Student: The target is a TPM domain-containing protein from Xanthomonadales, possibly just one domain of it. Where does the binder sit?

Tutor: Two helices of a 72-residue minibinder lie against a mostly helical surface of the target and a neighbouring loop. All structures and binding effects here are computed, not measured.

Student: The target sequence is MMVGVGLGKMARTLQGVDTWRWLRHWFHAPASRAFPPAAMQRIQDAITQGEVKHDGEICFVVEARLPTRYLIGGRRVRARAESVFGDLKVWDTERRTGVLIYVLLGDYTIEVIPDRGVKSRVPEGSWERIVGFMSEQFRNEQWEAGALAGIEATHNLLELYLPPGPGRQTALPNPAVVL

The starting binder, our first parent sequence, is SEKLVKFIIEETKEALDIGIENFPKDHQKKIKRSFSLAYEKLKKILKNEGDKLSPKTRKELKELIKELEKEQ

Predicted complex (target, then binder):
């Protein structure tokens, strides 16, 4: 695929940053191909339906490639996921029970970032097992199936450690996003 | 799917192995409730999907259900 450093060279030949952003729009086909709008809607529905069973709030995010500033600086995918956690306000929950699932398609990298109310209650190894579960499916290009399975595993994990409390009413506004 | 059932079995076993007394005091009542919910859910999985599971996974599921029954 011609993304990243190779496209940076091509984009400069085509006259600058606005051209590069336009090319990235057209080359978003890999993200839209793996996760078309209909798949993202089914993912959003699965998140919403499962959240009634626990006190957690899930945000699922797909990004095709890292932004250029992360590539040039050698920054880690987790730093990008943390920035996304902030930008999408996953921290903005009453009991600090947000969970970000961040998927980077280019590298098949998955980062799970639980907020403090979840991190303190769930064993660390459980998140690694969810990531492994999803990563195996993604390597076989089972994008939607892998995402849905990972979300269902996350729901079951949160149901075990964060069962619903009285008056549970909140949900994150955009639980499934393609960047 | 059988992979999801295996995941649920493993995570539930890990929670049982921790032991209720080793969770923070303000969580212990919630964890007891989670074990009760897990018990009912796993019985339904065995009844509805047991025939689709490998013999090994079905045996592990039955053993876990028995262990959860003791926690009731």
């Amino acid at each position: 695929m011609m993304v990243g450093v190779g496209l940076g060279k091509m984009a400069r030949t085509l006259q600058g940053v606005d051209t590069w952003r336009w090319l990235r729009h057209w080359f978003h086909a890999p993200a839209s191909r793996a996760f078309p709008p209909a798949a993202m809607q089914r993912i959003q529905d699965a998140i919403t339906q499962g959240e009634v069973k626990h006190d957690g709030e899930i945000c699922f995010v797909v990004e095709a490639r890292l932004p250029t500033r992360y590539l040039i600086g050698g920054r880690r995918v987790r730093a990008r996921a943390e920035s996304v956690f902030g930008d999408l306000k996953v921290w903005d929950t009453e009991r600090r029970t947000g969970v970000l699932i961040y998927v980077l398609l280019g590298d098949y990298t998955i980062e799970v970032i639980p907020d403090r109310g979840v991190k303190s209650r769930v064993p660390e190894g459980s998140w690694e097992r969810i990531v492994g579960f999803m990563s195996e499916q993604f390597r076989n290009e089972q994008w939607e199936a892998g995402a849905l399975a990972g979300i269902e595993a996350t729901h079951n994990l949160l149901e075990l450690y964060l069962p619903p409390g009285p008056g549970r009413q909140t949900a994150l506004p955009n639980p499934a996003v393609v960047l | 799917s059988e992979k999801l059932v295996k995941f649920i079995i493993e995570e539930t076993k890990e929670a049982l192995d921790i032991g209720i007394e080793n969770f923070p005091k303000d969580h212990q009542k919630k964890i007891k409730r989670s074990f009760s919910l897990a018990y009912e859910k796993l019985k339904k999985i065995l009844k509805n999907e047991g025939d689709k599971l490998s013999p090994k996974t079905r045996k592990e599921l039955k053993e876990l259900i028995k262990e959860l029954e003791k926690e009731q």

Binder His27, in helix 2, rests against target Arg121. What does His27 to Phe do?

Tutor: Predicted affinity is lower. Phe still meets Arg121, and binder Phe7 and Glu10 gain contact with target Arg129, but the histidine's polarity may suit this spot better.

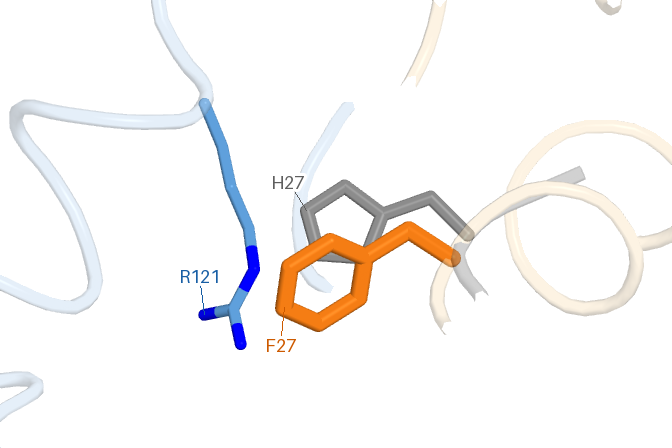
His27 to Phe beside target Arg121, with the old side chain gray, the new one orange and target residues blue. Each close-up shows one of several predicted models, with close polar atoms joined by dashes; some don't hold up in repeat predictions, and the text doesn't count them.

Student: In helix 1, Glu11 hydrogen-bonds to target Ser126, lies against Leu157 and forms a salt bridge with Arg129. What about Glu11 to Met?

Tutor: Predicted affinity is far lower, and no reliable complex emerges. Met cannot replace the carboxylate's polar interactions, which is the likely cost.

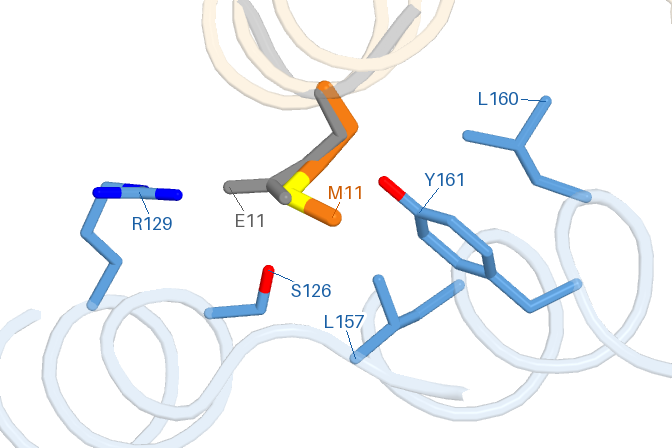
Glu11 to Met, overlaid on the parent's pose, near target Ser126, Arg129 and Leu157.

Student: Thr12, next door, only grazes target Leu160. And Thr12 to Lys?

Tutor: This variant is predicted to bind much more weakly, with its placement uncertain. So slight a contact explains little, though a long, charged side chain may fit poorly beside leucine.

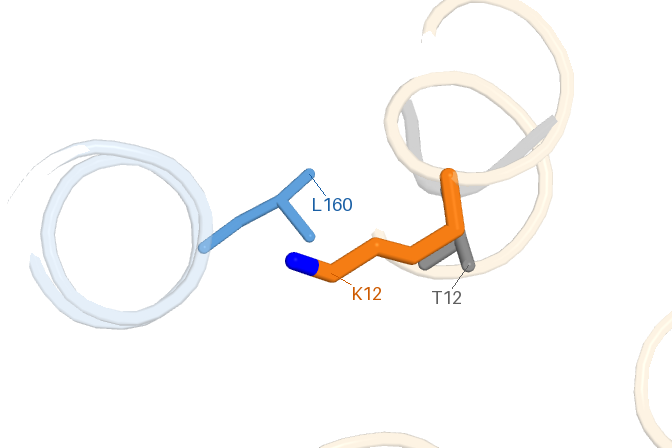
Thr12 to Lys, overlaid on the parent's pose, near target Leu160.

Student: Lys30 in helix 2 leans on Pro163 in the target's loop. How does Lys30 to Met fare?

Tutor: It is predicted to bind more weakly. Met keeps the proline contact, so the packing doesn't account for it; the missing charge might.

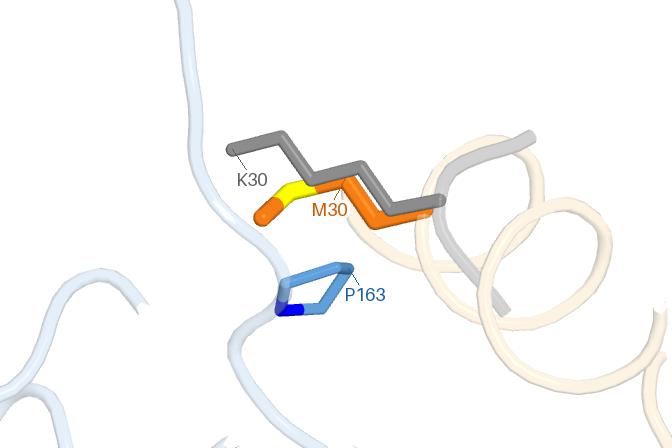
Lys30 to Met beside target Pro163.

Student: One turn along, Ser34 touches target Leu160 and hydrogen-bonds to its backbone. What happens with Ser34 to Met?

Tutor: Predicted affinity falls sharply, leaving no trustworthy binding arrangement. Met may be too large for a position so near the target's main chain.

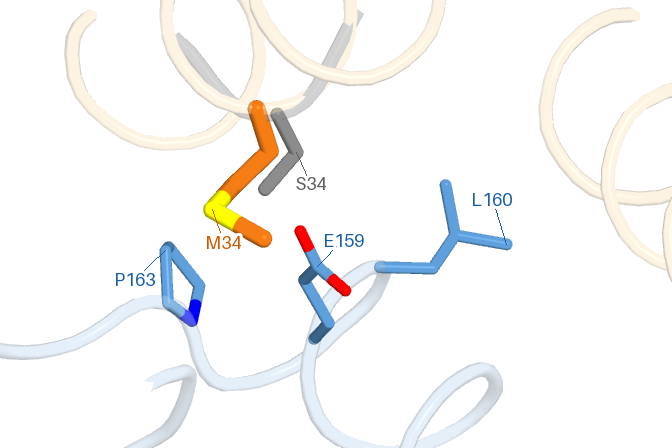
Ser34 to Met, overlaid on the parent's pose, near target Glu159, Leu160 and Pro163.

Student: Ile31, also in helix 2, sits against target Tyr161. What about Ile31 to Phe?

Tutor: Much weaker binding is predicted. Phe still touches Tyr161, but helix 1 contacts shift: binder Phe7 gains target Arg129 and Phe133, while Lys3 loses Phe133 and Ala15 loses Leu160. The ring's bulk may change how the helices settle.

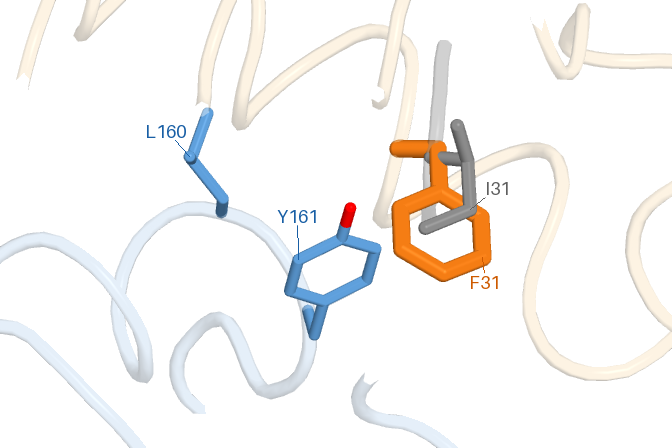
Ile31 to Phe beside target Leu160 and Tyr161.

Student: Back at the serine bonded to target Leu160, what does Ser34 to Leu give?

Tutor: Predicted affinity is far lower, without a dependable pose. Leucines often pack well together, but there seems to be no room here.

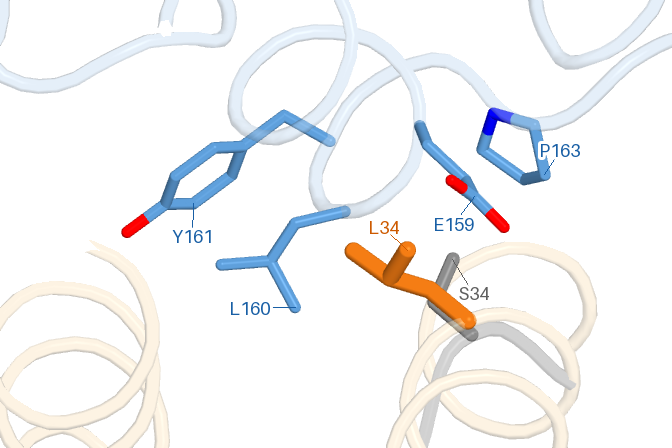
Ser34 to Leu, overlaid on the parent's pose, near target Leu160, Tyr161 and Pro163.

Student: And Ser34 to Thr, which keeps a hydroxyl near that backbone?

Tutor: It too is predicted to bind far more weakly, with no convincing complex. A hydroxyl is not sufficient, and even one added methyl may crowd the site.

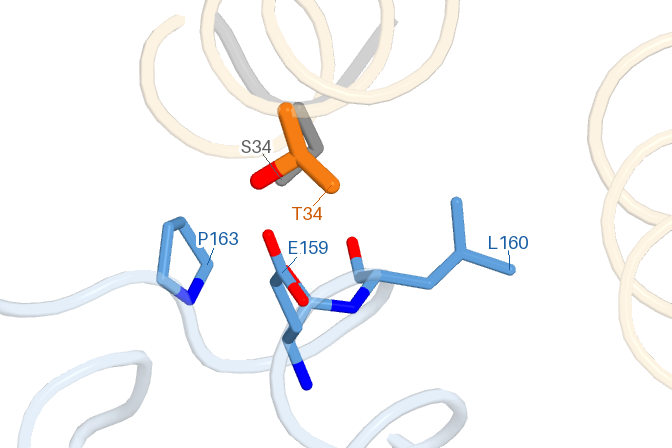
Ser34 to Thr, overlaid on the parent's pose, near target Glu159, Leu160 and Pro163.

Student: What about Glu11 to Ile, replacing the partner of target Ser126, Arg129 and Leu157?

Tutor: Predicted affinity drops steeply, and the binder's position is again unresolved. Branched and unbranched hydrophobes fare alike, suggesting that the polar interactions matter more than nonpolar packing on Leu157.

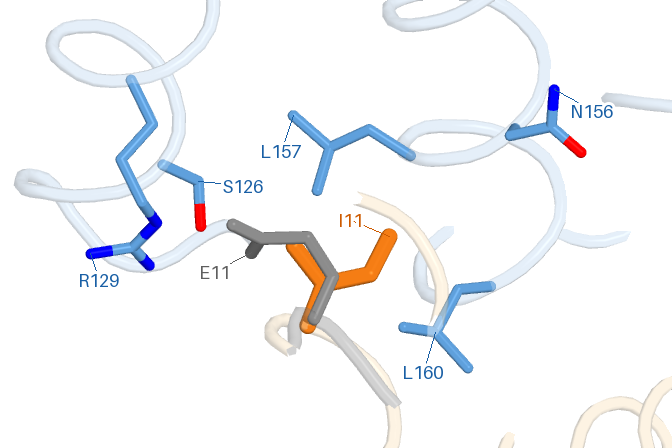
Glu11 to Ile, overlaid on the parent's pose, near target Ser126, Arg129 and Leu157.

Student: His27 to Glu puts an acid where histidine meets target Arg121. What follows?

Tutor: The variant is predicted to bind more weakly. Glu does form a salt bridge with Arg121, and binder Phe7 gains target Arg129, so the contacts don't explain the loss. A new charge pair does not always repay the cost of shedding water.

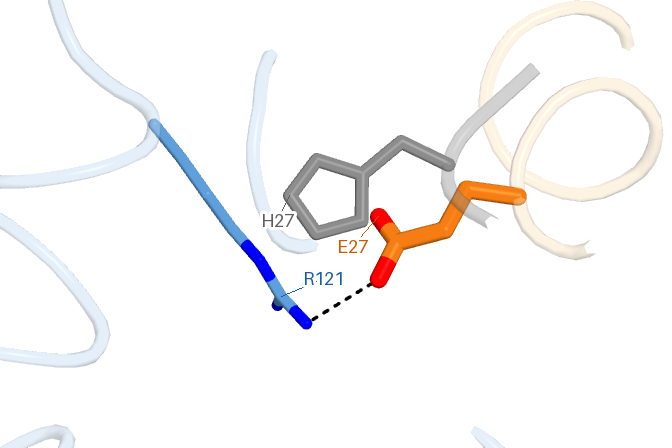
His27 to Glu beside target Arg121.

Student: Leu4, early in helix 1, lies on target Glu152 and Ala153. What does Leu4 to Met do?

Tutor: Predicted affinity is higher, and this becomes the parent sequence. Met keeps those contacts and reaches target Phe133, probably because its longer, flexible chain fills this patch better. Elsewhere, binder Phe7 and Glu10 gain target Arg129, while Ser34 loses its packing on Leu160.

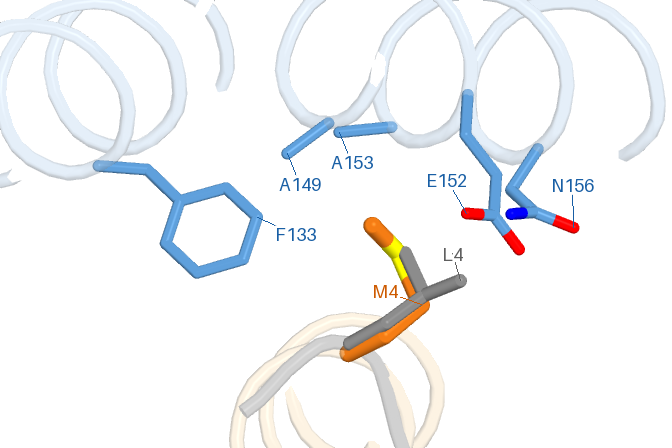
Leu4 to Met among target Phe133, Ala149, Glu152 and Ala153.

Student: With Met4 present, His27 both touches and hydrogen-bonds to target Arg121. How does His27 to Phe compare now?

Tutor: Its predicted affinity is lower than the new parent's. Phe touches Arg121 and Tyr161 but cannot make the hydrogen bond, which plausibly outweighs the extra packing. Binder Phe7 also loses target Arg129.

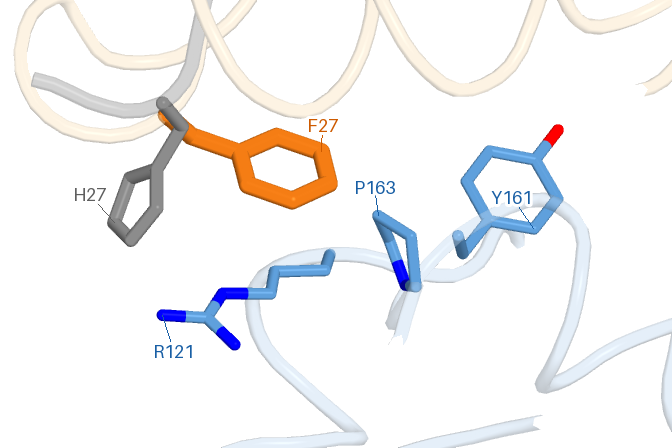
His27 to Phe in the Met4 background, near target Arg121, Tyr161 and Pro163.

Student: In this parent, Ser34 bonds to the backbone of target Leu160 and touches Pro163. What about Ser34 to Gly?

Tutor: It is predicted to bind more tightly, so Gly34 joins Met4 in the parent sequence. Gly only brushes target Glu159, Leu160 and Pro163, but its neighbours engage: Lys30 bonds to the Pro163 backbone, Arg33 rests on that proline, and Phe35 meets Leu160, although Ala15 loses it. Removing the side chain probably lets helix 2 nestle closer. That fits Met, Leu and Thr too: size seems to matter more than serine's hydrogen bond.

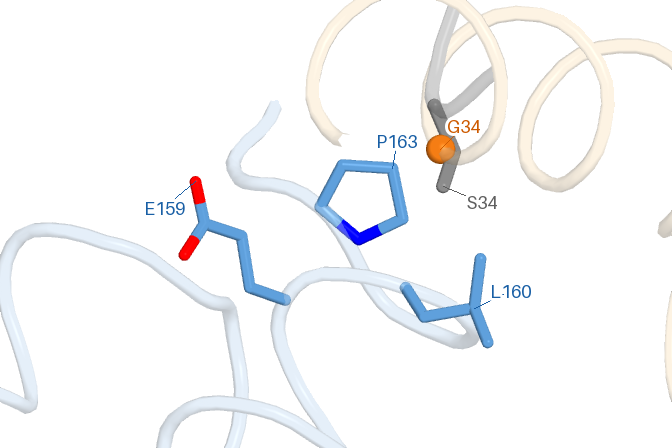
Ser34 to Gly near target Glu159, Leu160 and Pro163.

Student: Lys3 in helix 1 lies against target Phe133 and pairs with Glu136. What happens with Lys3 to His?

Tutor: Predicted affinity is about the same, so the parent keeps Lys. His retains the Phe133 contact without the salt bridge, suggesting that this charge pair contributes little.

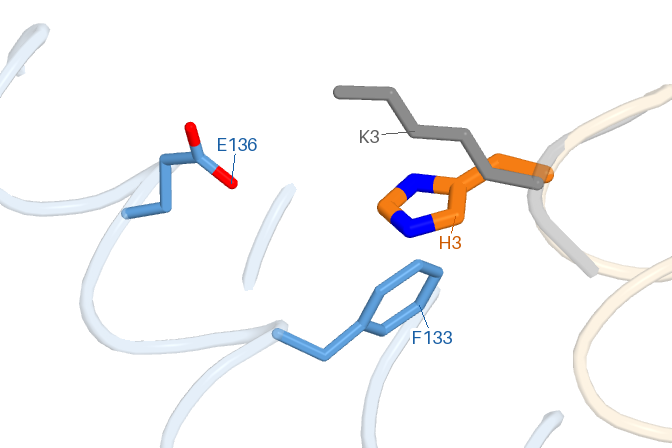
Lys3 to His beside target Phe133 and Glu136.

Student: Arg33 in helix 2 touches target Pro163 and hydrogen-bonds to the Pro164 backbone. And Arg33 to Lys?

Tutor: Predicted binding is essentially unchanged, and Arg stays. Lys makes the same contacts, so either long, basic side chain appears to serve.

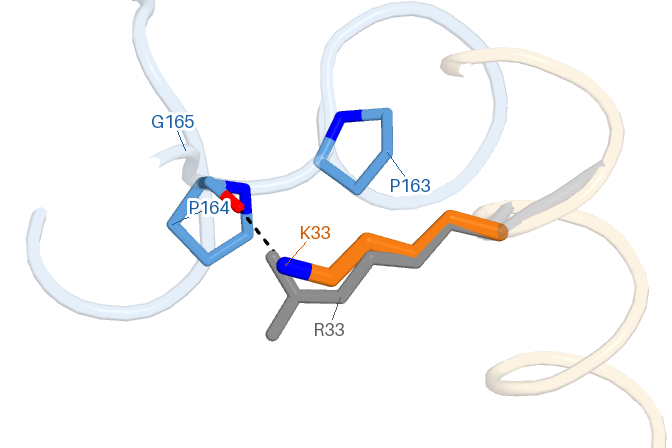
Arg33 to Lys beside target Pro163, Pro164 and Gly165.

Student: His27 now rests on target Arg121 and hydrogen-bonds to the Tyr161 backbone. What does His27 to Met do?

Tutor: The variant is predicted to bind far more weakly. Met touches both residues, and binder Ile31 gains target Leu160, but the bond to Tyr161 disappears, as does Lys30's bond to Pro163. Together with Phe and Glu, this suggests that the site prefers histidine's combination of a compact ring and hydrogen bonding.

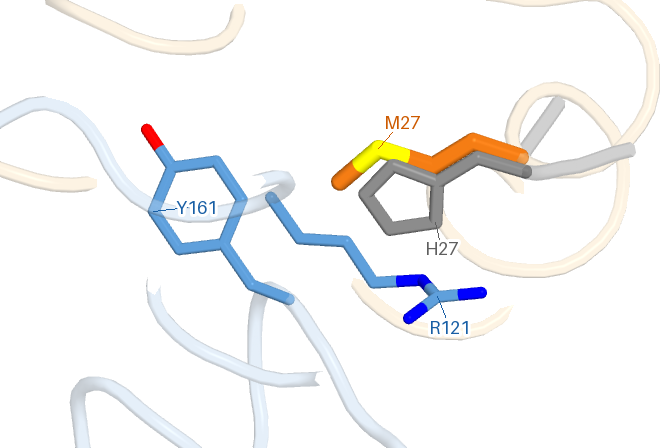
His27 to Met beside target Arg121 and Tyr161.

Student: Which design comes out best overall?

Tutor: The one carrying Leu4 to Met and Ser34 to Gly. It is predicted to bind much more tightly than the start, with a confidently modelled interface.

Its sequence is SEKMVKFIIEETKEALDIGIENFPKDHQKKIKRGFSLAYEKLKKILKNEGDKLSPKTRKELKELIKELEKEQ

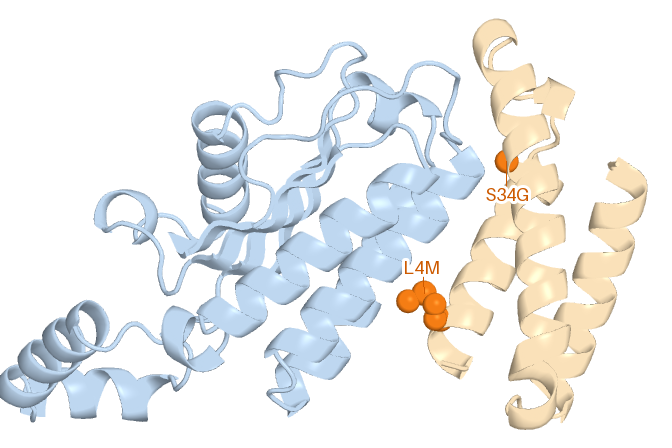
The final complex, with the target pale blue, the binder pale orange and the side chains that differ from the start as orange spheres.

Student: What does this target want from a binder?

Tutor: On helix 1, the predictions favor a flexible hydrophobe, Met4, against target Phe133, Ala149, Glu152 and Ala153, and an acid, Glu11, facing Ser126 and Arg129. On helix 2, they favor His27 by target Arg121 and Tyr161, the moderately sized Ile31 on Tyr161, and Gly34 for a close approach to Leu160 and Pro163. Lys30 is preferred over Met, and in the final model it pairs with target Asp55.

Other contacts are present but untested by substitution: binder Phe7 on target Ile130 and Ala153, Glu10 and Glu14 with Arg129, Phe23 on Tyr161, Phe35 on Leu160, and Lys41 with Asn156 and Glu159. Binder position 3 tolerates His, and position 33 tolerates Lys. The predictions argue against hydrophobes at 11, Lys at 12, Phe, Glu or Met at 27, Phe at 31, and, most consistently, added bulk at 34.